# Minibinder variants against a Flavobacteriales replicase

The target is a replicase from Flavobacteriales, possibly a single domain of it: MIEREYLDVNTIAKTNEMSARNVRKIINKIKHKKSKDLLYKDKLDQWQVHHLLLPEFKRKRNKIVKHYALTIDPCCDYSNKDIDEIMQFVFTQTGDENLEINYTIEKKKANNQNHIHCYIKSNQKRKLLQCVKLAFTKTNYYENDIYDLEGWKRYITKDGNPINTIKN

The starting minibinder is: MSEQKEFMSLLEFANDLLDDEEFFKEVARLKRLAIKAEAKQEGKSYKEVADDYFEGLREDIEELMKNPERREKLLKKLDKIKKEVQ

This is the structural model for those sequences.
Amino acid sequence: MIEREYLDVNTIAKTNEMSARNVRKIINKIKHKKSKDLLYKDKLDQWQVHHLLLPEFKRKRNKIVKHYALTIDPCCDYSNKDIDEIMQFVFTQTGDENLEINYTIEKKKANNQNHIHCYIKSNQKRKLLQCVKLAFTKTNYYENDIYDLEGWKRYITKDGNPINTIKN
Amino acid sequence: MSEQKEFMSLLEFANDLLDDEEFFKEVARLKRLAIKAEAKQEGKSYKEVADDYFEGLREDIEELMKNPERREKLLKKLDKIKKEVQ
């Protein structure tokens, strides 16, 4: 049996539990961005897709990225501007193509220091948390799964603070 | 997972990334921000806060990083950041 490095549309559809039409739709989306060594039409006018391109055909359900809650309590009093710059650093350095950081800045009444509440969509949570710890220098943080995203949104905006969003 | 393991993971993460000049400059800038904010909050001089921060970080690296080549690499980067911040 000769092992193929290339796959046809029907094989990709079966392997990834999607329709052949959806496979062709994805091919049409990426064909101008990929080398002919990875994606070409053969003599029978059939698409041949290199196995290195298989990640492009993941179902949305298989690639569902959960939101998680993150509260950052820096050990020093950063301004809103400082926090915006630090959050931009975290976004850039995490380097996750699907990253979305949503955050509010809230002054704690007890000490008048800013802390940050987030809901974040990321494929690279560990790397993001490392970037947060590096960027804020000395900080406490609390990370949890979100069971009720709308409830969390209401909680972090309860004092009227706007949600700031960083995404591609 | 222990707090020491998490800190060691962070040190190794930073050690590899600090070879990149753009990353190095951003980290130095962020450390200046943190030191300035702490100095204002604690009523201490910038120099006092910076010296304490880098001395403590050096002590932690020397205690926790066992691989001498990785440790020395990071300590060199720490010295460069200290110069850039001060």

All structures and binding effects here are model predictions, and experiments might show something different.

1. The mutations E26K, V27W and L30I are predicted to destabilize the complex. In the binder's second helix, Lys26 nearly loses the contact Glu26 made with the target's Phe89, while Trp27 settles against that ring and Ile30 extends to the target's Glu85 and Ile86. The binder shifts, however, and Leu10 in its first helix leaves the target's Gln130 and Lys133. Gains along one helix may come at the other's expense.

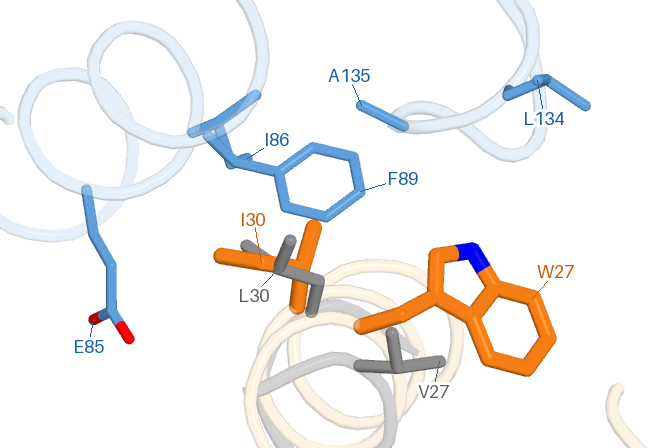
L30I and V27W near the target's Ile86 and Phe89, with the old binder laid onto the new pose; in the close-ups, old side chains are gray, new ones orange and target residues blue. In every panel, a dashed line is a polar contact in that particular model; a bond that most other predictions lack is treated as absent in the text.

2. With F13L, L33M and A37G, computed binding goes down relative to the starting design. The binder's Phe13 spans the target's Lys127, Gln130 and Cys131, whereas the smaller leucine keeps only Gln130. Gly37 lacks the methyl group that rested on the target's Cys76. Met33 gains contact with the target's Tyr78, Asp82 and Ile86, apparently too little to compensate.

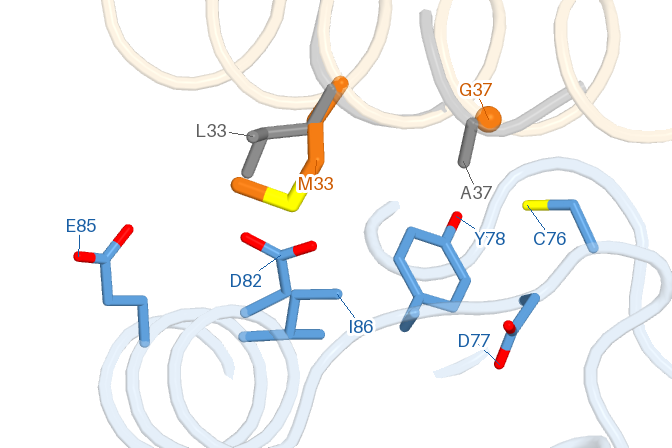
L33M and A37G beside the target's Cys76, Tyr78, Asp82 and Ile86.

3. The variant carrying K5E, N15D and L30V outperforms the starting design in silico by a wide margin. Binder positions 5 and 15 make no lasting target contact before or after. Val30 retains leucine's contacts with the target's Phe89 and Ala135 and adds Ile86, while the binder's Val27 and Ala37 come to rest on the target's Phe89 and Tyr78, respectively. The shorter side chain plausibly seats the helix better, although the added negative charge could also contribute. All three mutations are carried forward.

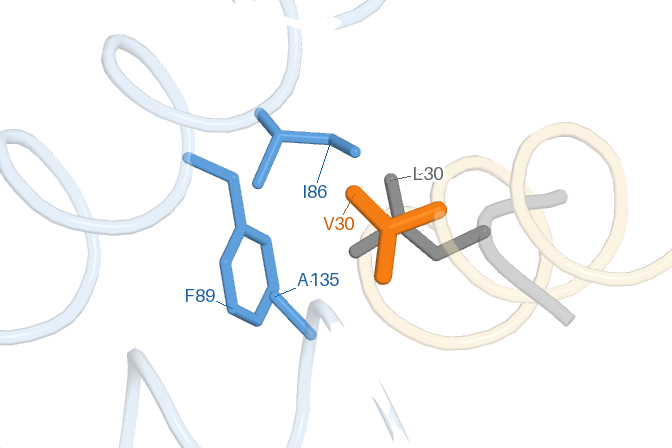
L30V among the target's Ile86, Phe89 and Ala135.

4. R29K, K31P and A34L together are predicted to destabilize the complex severely, and no reliable binding arrangement emerges. In the best design so far, Arg29 forms a salt bridge with the target's Glu85, Lys31 hydrogen-bonds to the backbone of its Leu134, and Ala34 lies against its Tyr78. Proline cannot supply that hydrogen bond and tends to break helices, making it a likely cause, though leucine may also fit poorly at position 34.

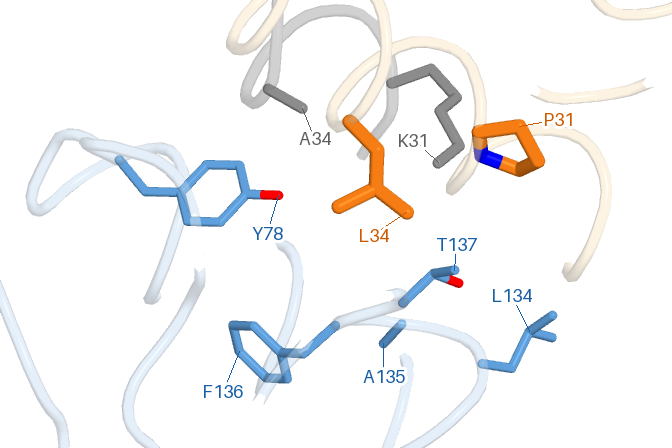
A34L and K31P with the target's Tyr78 and Leu134 through Thr137.

5. Computed binding falls with D16E, V30L and L33K. Binder position 16 stays out of steady contact, and Lys33 forms salt bridges with the target's Asp82 and Glu85. Restoring Leu30, however, gives up the target's Ile86, and the binder's Ala34 and Ala37 lift off the target's Tyr78. This supports a preference for valine at position 30 and suggests that new charge pairs need not repay lost nonpolar contact.

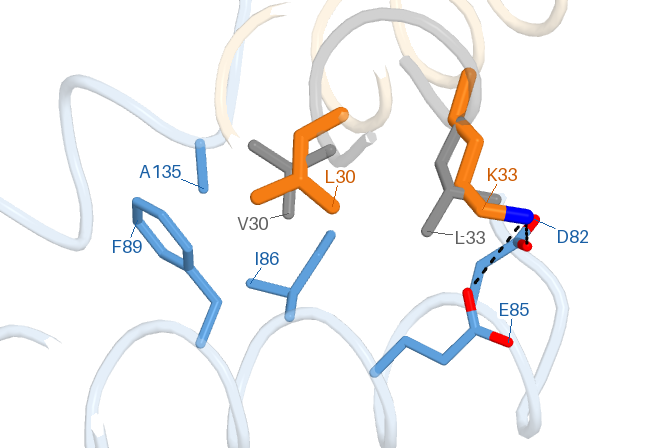
V30L and L33K facing the target's Asp82, Glu85, Ile86 and Phe89.

6. V27Y with E38Q leaves computed binding about level with the best design so far. Tyr27 reaches the target's Leu134 as well as Phe89, and Gln38 trades a salt bridge with the target's Lys138 for a hydrogen bond to Thr137. The binder moves: its first helix gains salt bridges to the target's Arg126 and Lys127 but loses contacts made by Leu10 and Phe13. These changes appear to cancel, and neither mutation is kept.

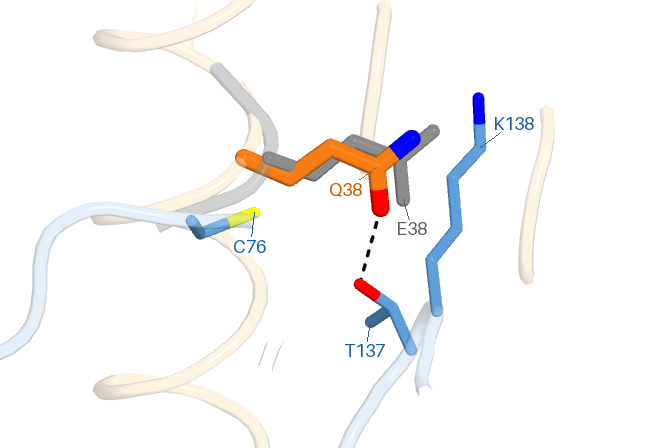
E38Q near the target's Cys76, Thr137 and Lys138, with the old binder laid onto the new pose.

7. A variant with L10K and E38N underperforms in silico. The binder's Leu10 nestles among the target's Gln130, Lys133 and Leu134, whereas Lys10 only grazes the surface and brings a positive charge to an already basic region. Asn38 still touches the target's Cys76 but cannot form the salt bridge to Lys138. Either loss could account for the decline.

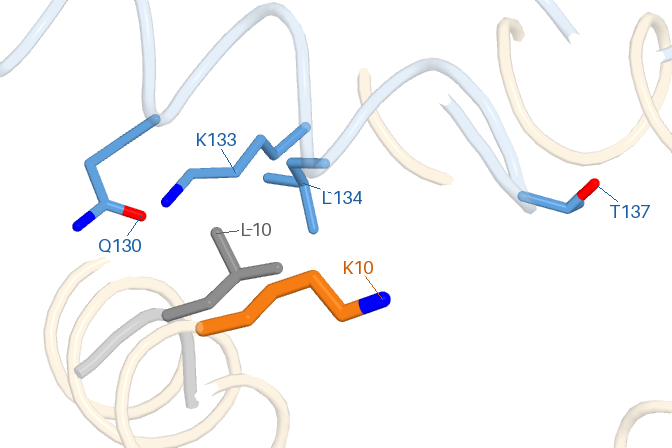
L10K beside the target's Gln130, Lys133 and Leu134.

8. The combination A14D, K36S and E38D is predicted to destabilize the complex. Binder positions 14 and 36 lose their faint contacts with the target's Leu134 and Asp82, respectively, while Asp38 preserves the salt bridge to its Lys138. The binder's Phe13 also parts from the target's Lys127 and Gln130. A carboxylate at position 14, close to nonpolar Leu134, may be unsettling the first helix.

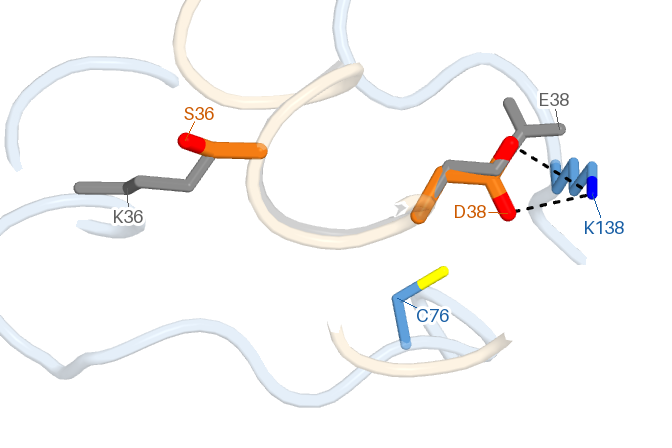
E38D and K36S with the target's Cys76 and Lys138, the old binder laid onto the new pose.

9. On introducing E6Y and V30D, computed binding drops steeply, and the binder can no longer be placed with confidence. Its Glu6 only brushes the target's Lys133 in the best design so far, whereas Val30 is enclosed by the target's Ile86, Phe89 and Ala135. Aspartate there would have to shed water without gaining a charged partner, so V30D is the more probable cause.

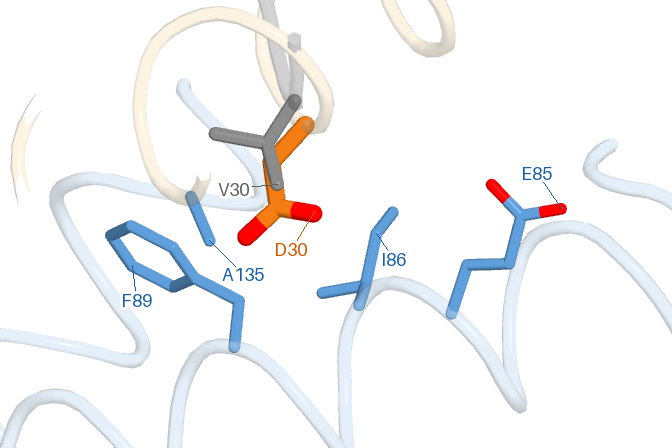
V30D near the target's Ile86, Phe89 and Ala135, with the variant laid onto the earlier design's pose.

10. With L33R, Q41K and Y53F, the design underperforms badly in silico. Arg33 pairs with the target's Asp82 and Glu85 but also approaches the like-charged Lys81. The binder's Gln41 hydrogen-bonds to the target's Gln113 and Asp77 backbone; Lys41 exchanges these for a bond to the Cys75 backbone. Phe53, in the third helix, still lies against the target's Thr137. Charge repulsion and the loss of the amide's bonds are both plausible costs.

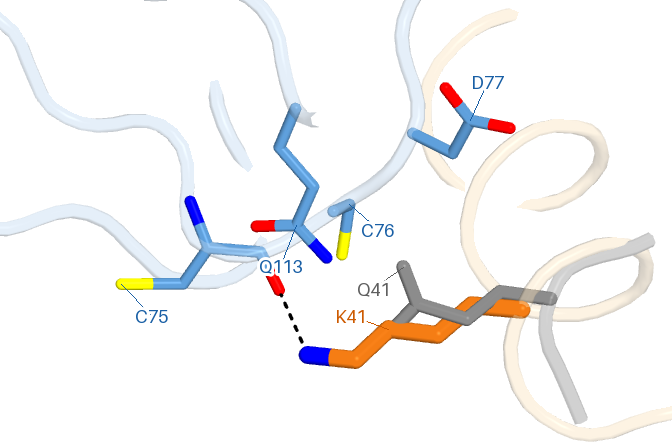
Q41K beside the target's Cys75, Cys76, Asp77 and Gln113.

11. F23Q, V30F and Y53N are predicted to destabilize the complex greatly. Gln23 keeps the target's Gln93 but loses Leu134, and Asn53 scarcely reaches the target's Thr137, where tyrosine rested. Phe30 contacts the target's Glu85 instead of Ala135, and the binder's Lys31 loses its hydrogen bond to the target's backbone. The ring seems too large for valine's niche, though the two lost aromatic side chains may matter as much.

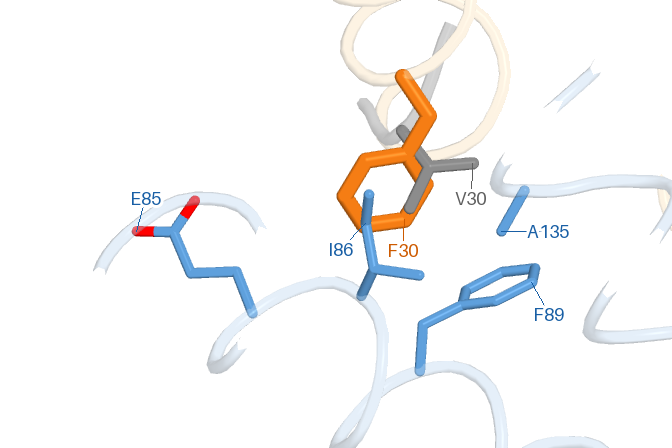
V30F against the target's Glu85, Ile86 and Phe89, with Ala135 also drawn.

12. Computed binding goes down sharply with L10F, E26W and A34I, and no dependable model of the complex results. Each mutation enlarges a binder side chain already in contact with the target: Leu10 at Gln130, Lys133 and Leu134, Glu26 at Phe89, and Ala34 at Tyr78. Crowding is a reasonable inference, but it cannot be traced to one site.

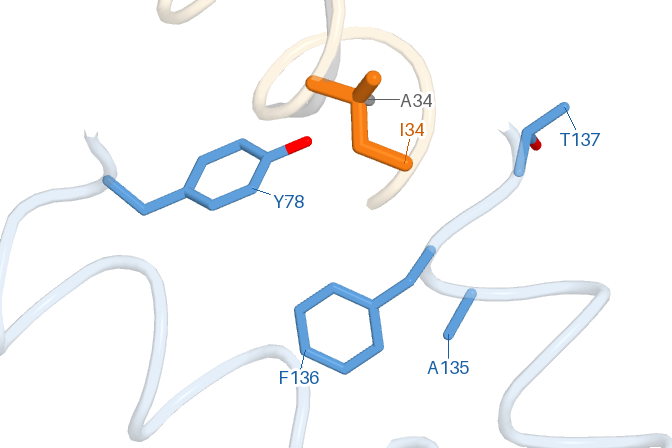
A34I near the target's Tyr78, Ala135, Phe136 and Thr137.

13. The pair L33F and A34Q is predicted to leave stability roughly unchanged. Phe33 extends leucine's contact with the target's Glu85 to Asp82 and Ile86. Gln34 stays against the target's Tyr78 and hydrogen-bonds to Thr137, so position 34 can evidently hold a longer, flexible polar group. Meanwhile, the binder's Val30, Glu38 and Tyr53 each lose an interaction, which may offset the gains. The variant is not retained.

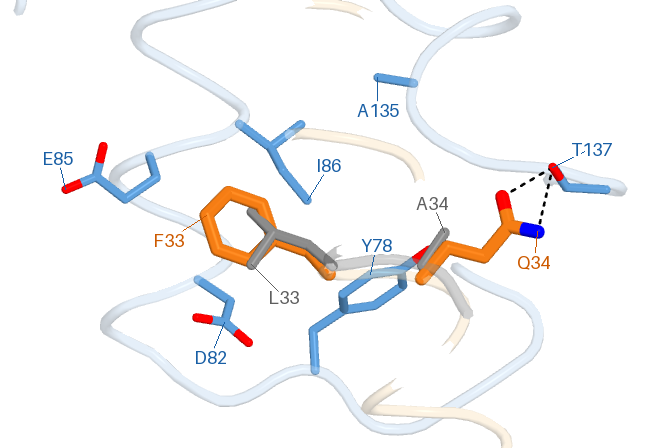
L33F and A34Q with the target's Tyr78, Asp82, Glu85, Ile86 and Thr137.

14. E12D and L33I are predicted to stabilize the complex relative to the best design so far. Neither acid at binder position 12 touches the target consistently. Ile33, however, contacts the target's Tyr78, Asp82, Glu85 and Ile86, where leucine engaged only Glu85. The binder's Arg29 adds a hydrogen bond to the Glu85 backbone, although Glu38 loses its salt bridge. A better fit of the compact, branched isoleucine is the likeliest explanation. Both mutations are carried forward.

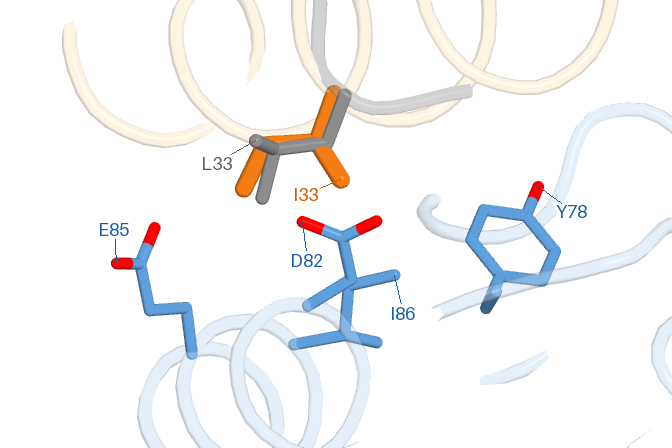
L33I among the target's Tyr78, Asp82, Glu85 and Ile86.

15. The variant with L10F and A37G strongly underperforms the best design so far in silico. Phe10 holds the target's Lys133 and Leu134 but loses Gln130, and Gly37 barely reaches the target's Tyr78, on which alanine rested. The binder's Val30 also separates from the target's Ile86. Glycine removes a contact and generally weakens helices, while phenylalanine may fit less well than leucine. Each has appeared in an earlier unfavorable variant, though never alone.

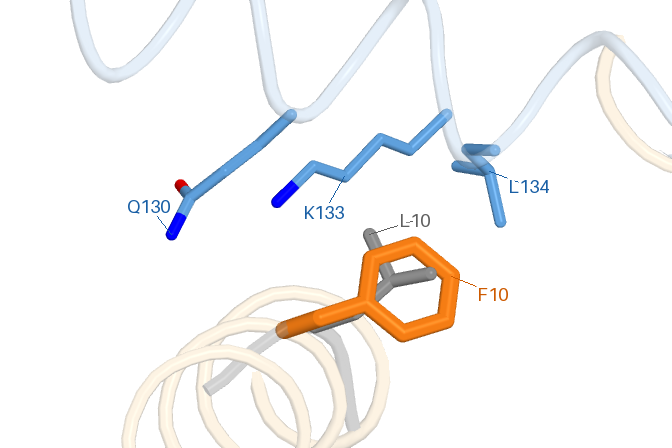
L10F beside the target's Gln130, Lys133 and Leu134.

16. S9D, E38Q and Q86L make no appreciable difference to computed binding. Asp9 turns serine's hydrogen bond with the target's Arg126 into a salt bridge and keeps a bond to Gln130. Binder position 38 is now marginal to the interface, and position 86, at the binder's C-terminus, makes no steady contact. The new salt bridge seems to be worth about as much as the bonding it replaces, and the mutations are not adopted.

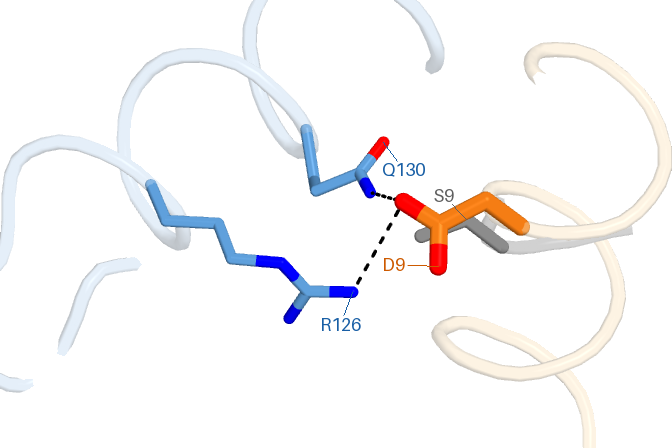
S9D facing the target's Arg126 and Gln130.

17. Computed binding goes down with E6D, E26K and K31L. Asp6 gains a salt bridge to the target's Lys133, but Lys26 loses the target's Gln93 while keeping Phe89, and Leu31 cannot make lysine's hydrogen bond to the target's Leu134 backbone. The binder's Ser9 and Leu10 also give up interactions with the target's Gln130. These losses apparently outweigh the added charge pair.

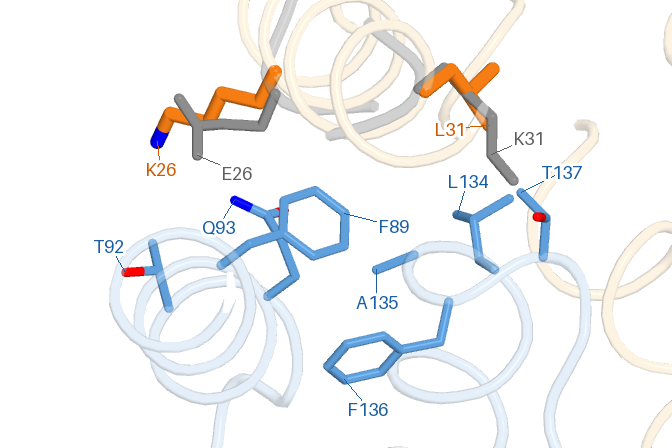
E26K and K31L near the target's Phe89, Gln93, Leu134 and Thr137.

18. E22I, E26M and A34L are predicted to destabilize the complex markedly. Ile22 loses a glancing contact with the target's Gln93, and Met26 exchanges Gln93 for Thr92 while staying on Phe89. Leu34 still meets the target's Tyr78, but the binder's Val30 leaves the target's Ile86, and Arg29 loses its backbone hydrogen bond to Glu85. Leucine may wedge the helix outward where flexible glutamine could adapt, although removing two acids may also contribute.

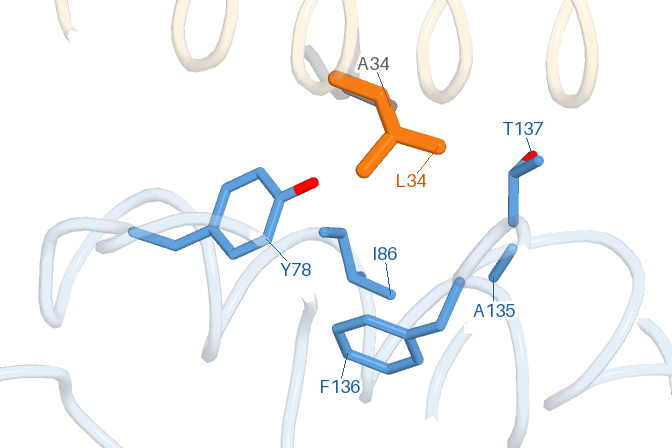
A34L with the target's Tyr78, Ile86, Ala135 and Thr137.

The best design overall is variant 14, which combines K5E, E12D, N15D, L30V and L33I and far outperforms the starting design in silico, with a confidently predicted interface: MSEQEEFMSLLDFADDLLDDEEFFKEVARVKRIAIKAEAKQEGKSYKEVADDYFEGLREDIEELMKNPERREKLLKKLDKIKKEVQ

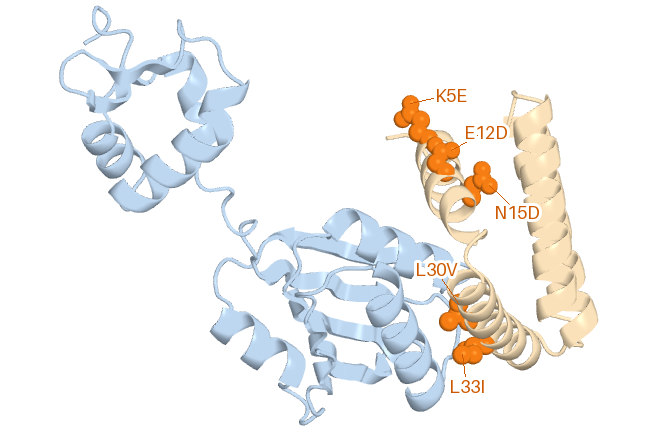
The whole final complex, with the target pale blue, the binder pale orange and side chains that differ from the start shown as orange spheres.

Because the mutations come in groups, the preferences at individual positions remain inferences. Above all, the predictions favor compact nonpolar side chains along the binder's second helix. Val30 suits the niche formed by the target's Ile86, Phe89 and Ala135, and Ile33 suits the surface running from Tyr78 to Ile86. Alanines at binder positions 34 and 37 lie close against the target's Tyr78. On the first helix, the favored residues are Leu10 and aromatic Phe13, covering the target from Lys127 to Leu134. The binder's Phe23, Val27 and Tyr53 extend the contact to the target's Leu134, Phe89 and Thr137, respectively.

Around this core, the predictions favor keeping the binder's polar partners: serine or aspartate at position 9 for the target's Arg126 and Gln130, Glu26 beside Phe89 and Gln93, Arg29 for Glu85, Lys31 for the Leu134 backbone, and Gln41 for Gln113 and the Asp77 backbone. They argue against charge or a bulky ring at binder positions 10 and 30, positive charge at 26 and 33, leucine or isoleucine at 34, proline at 31 and glycine at 37. In these models, an extra salt bridge is a poor trade for close nonpolar fit.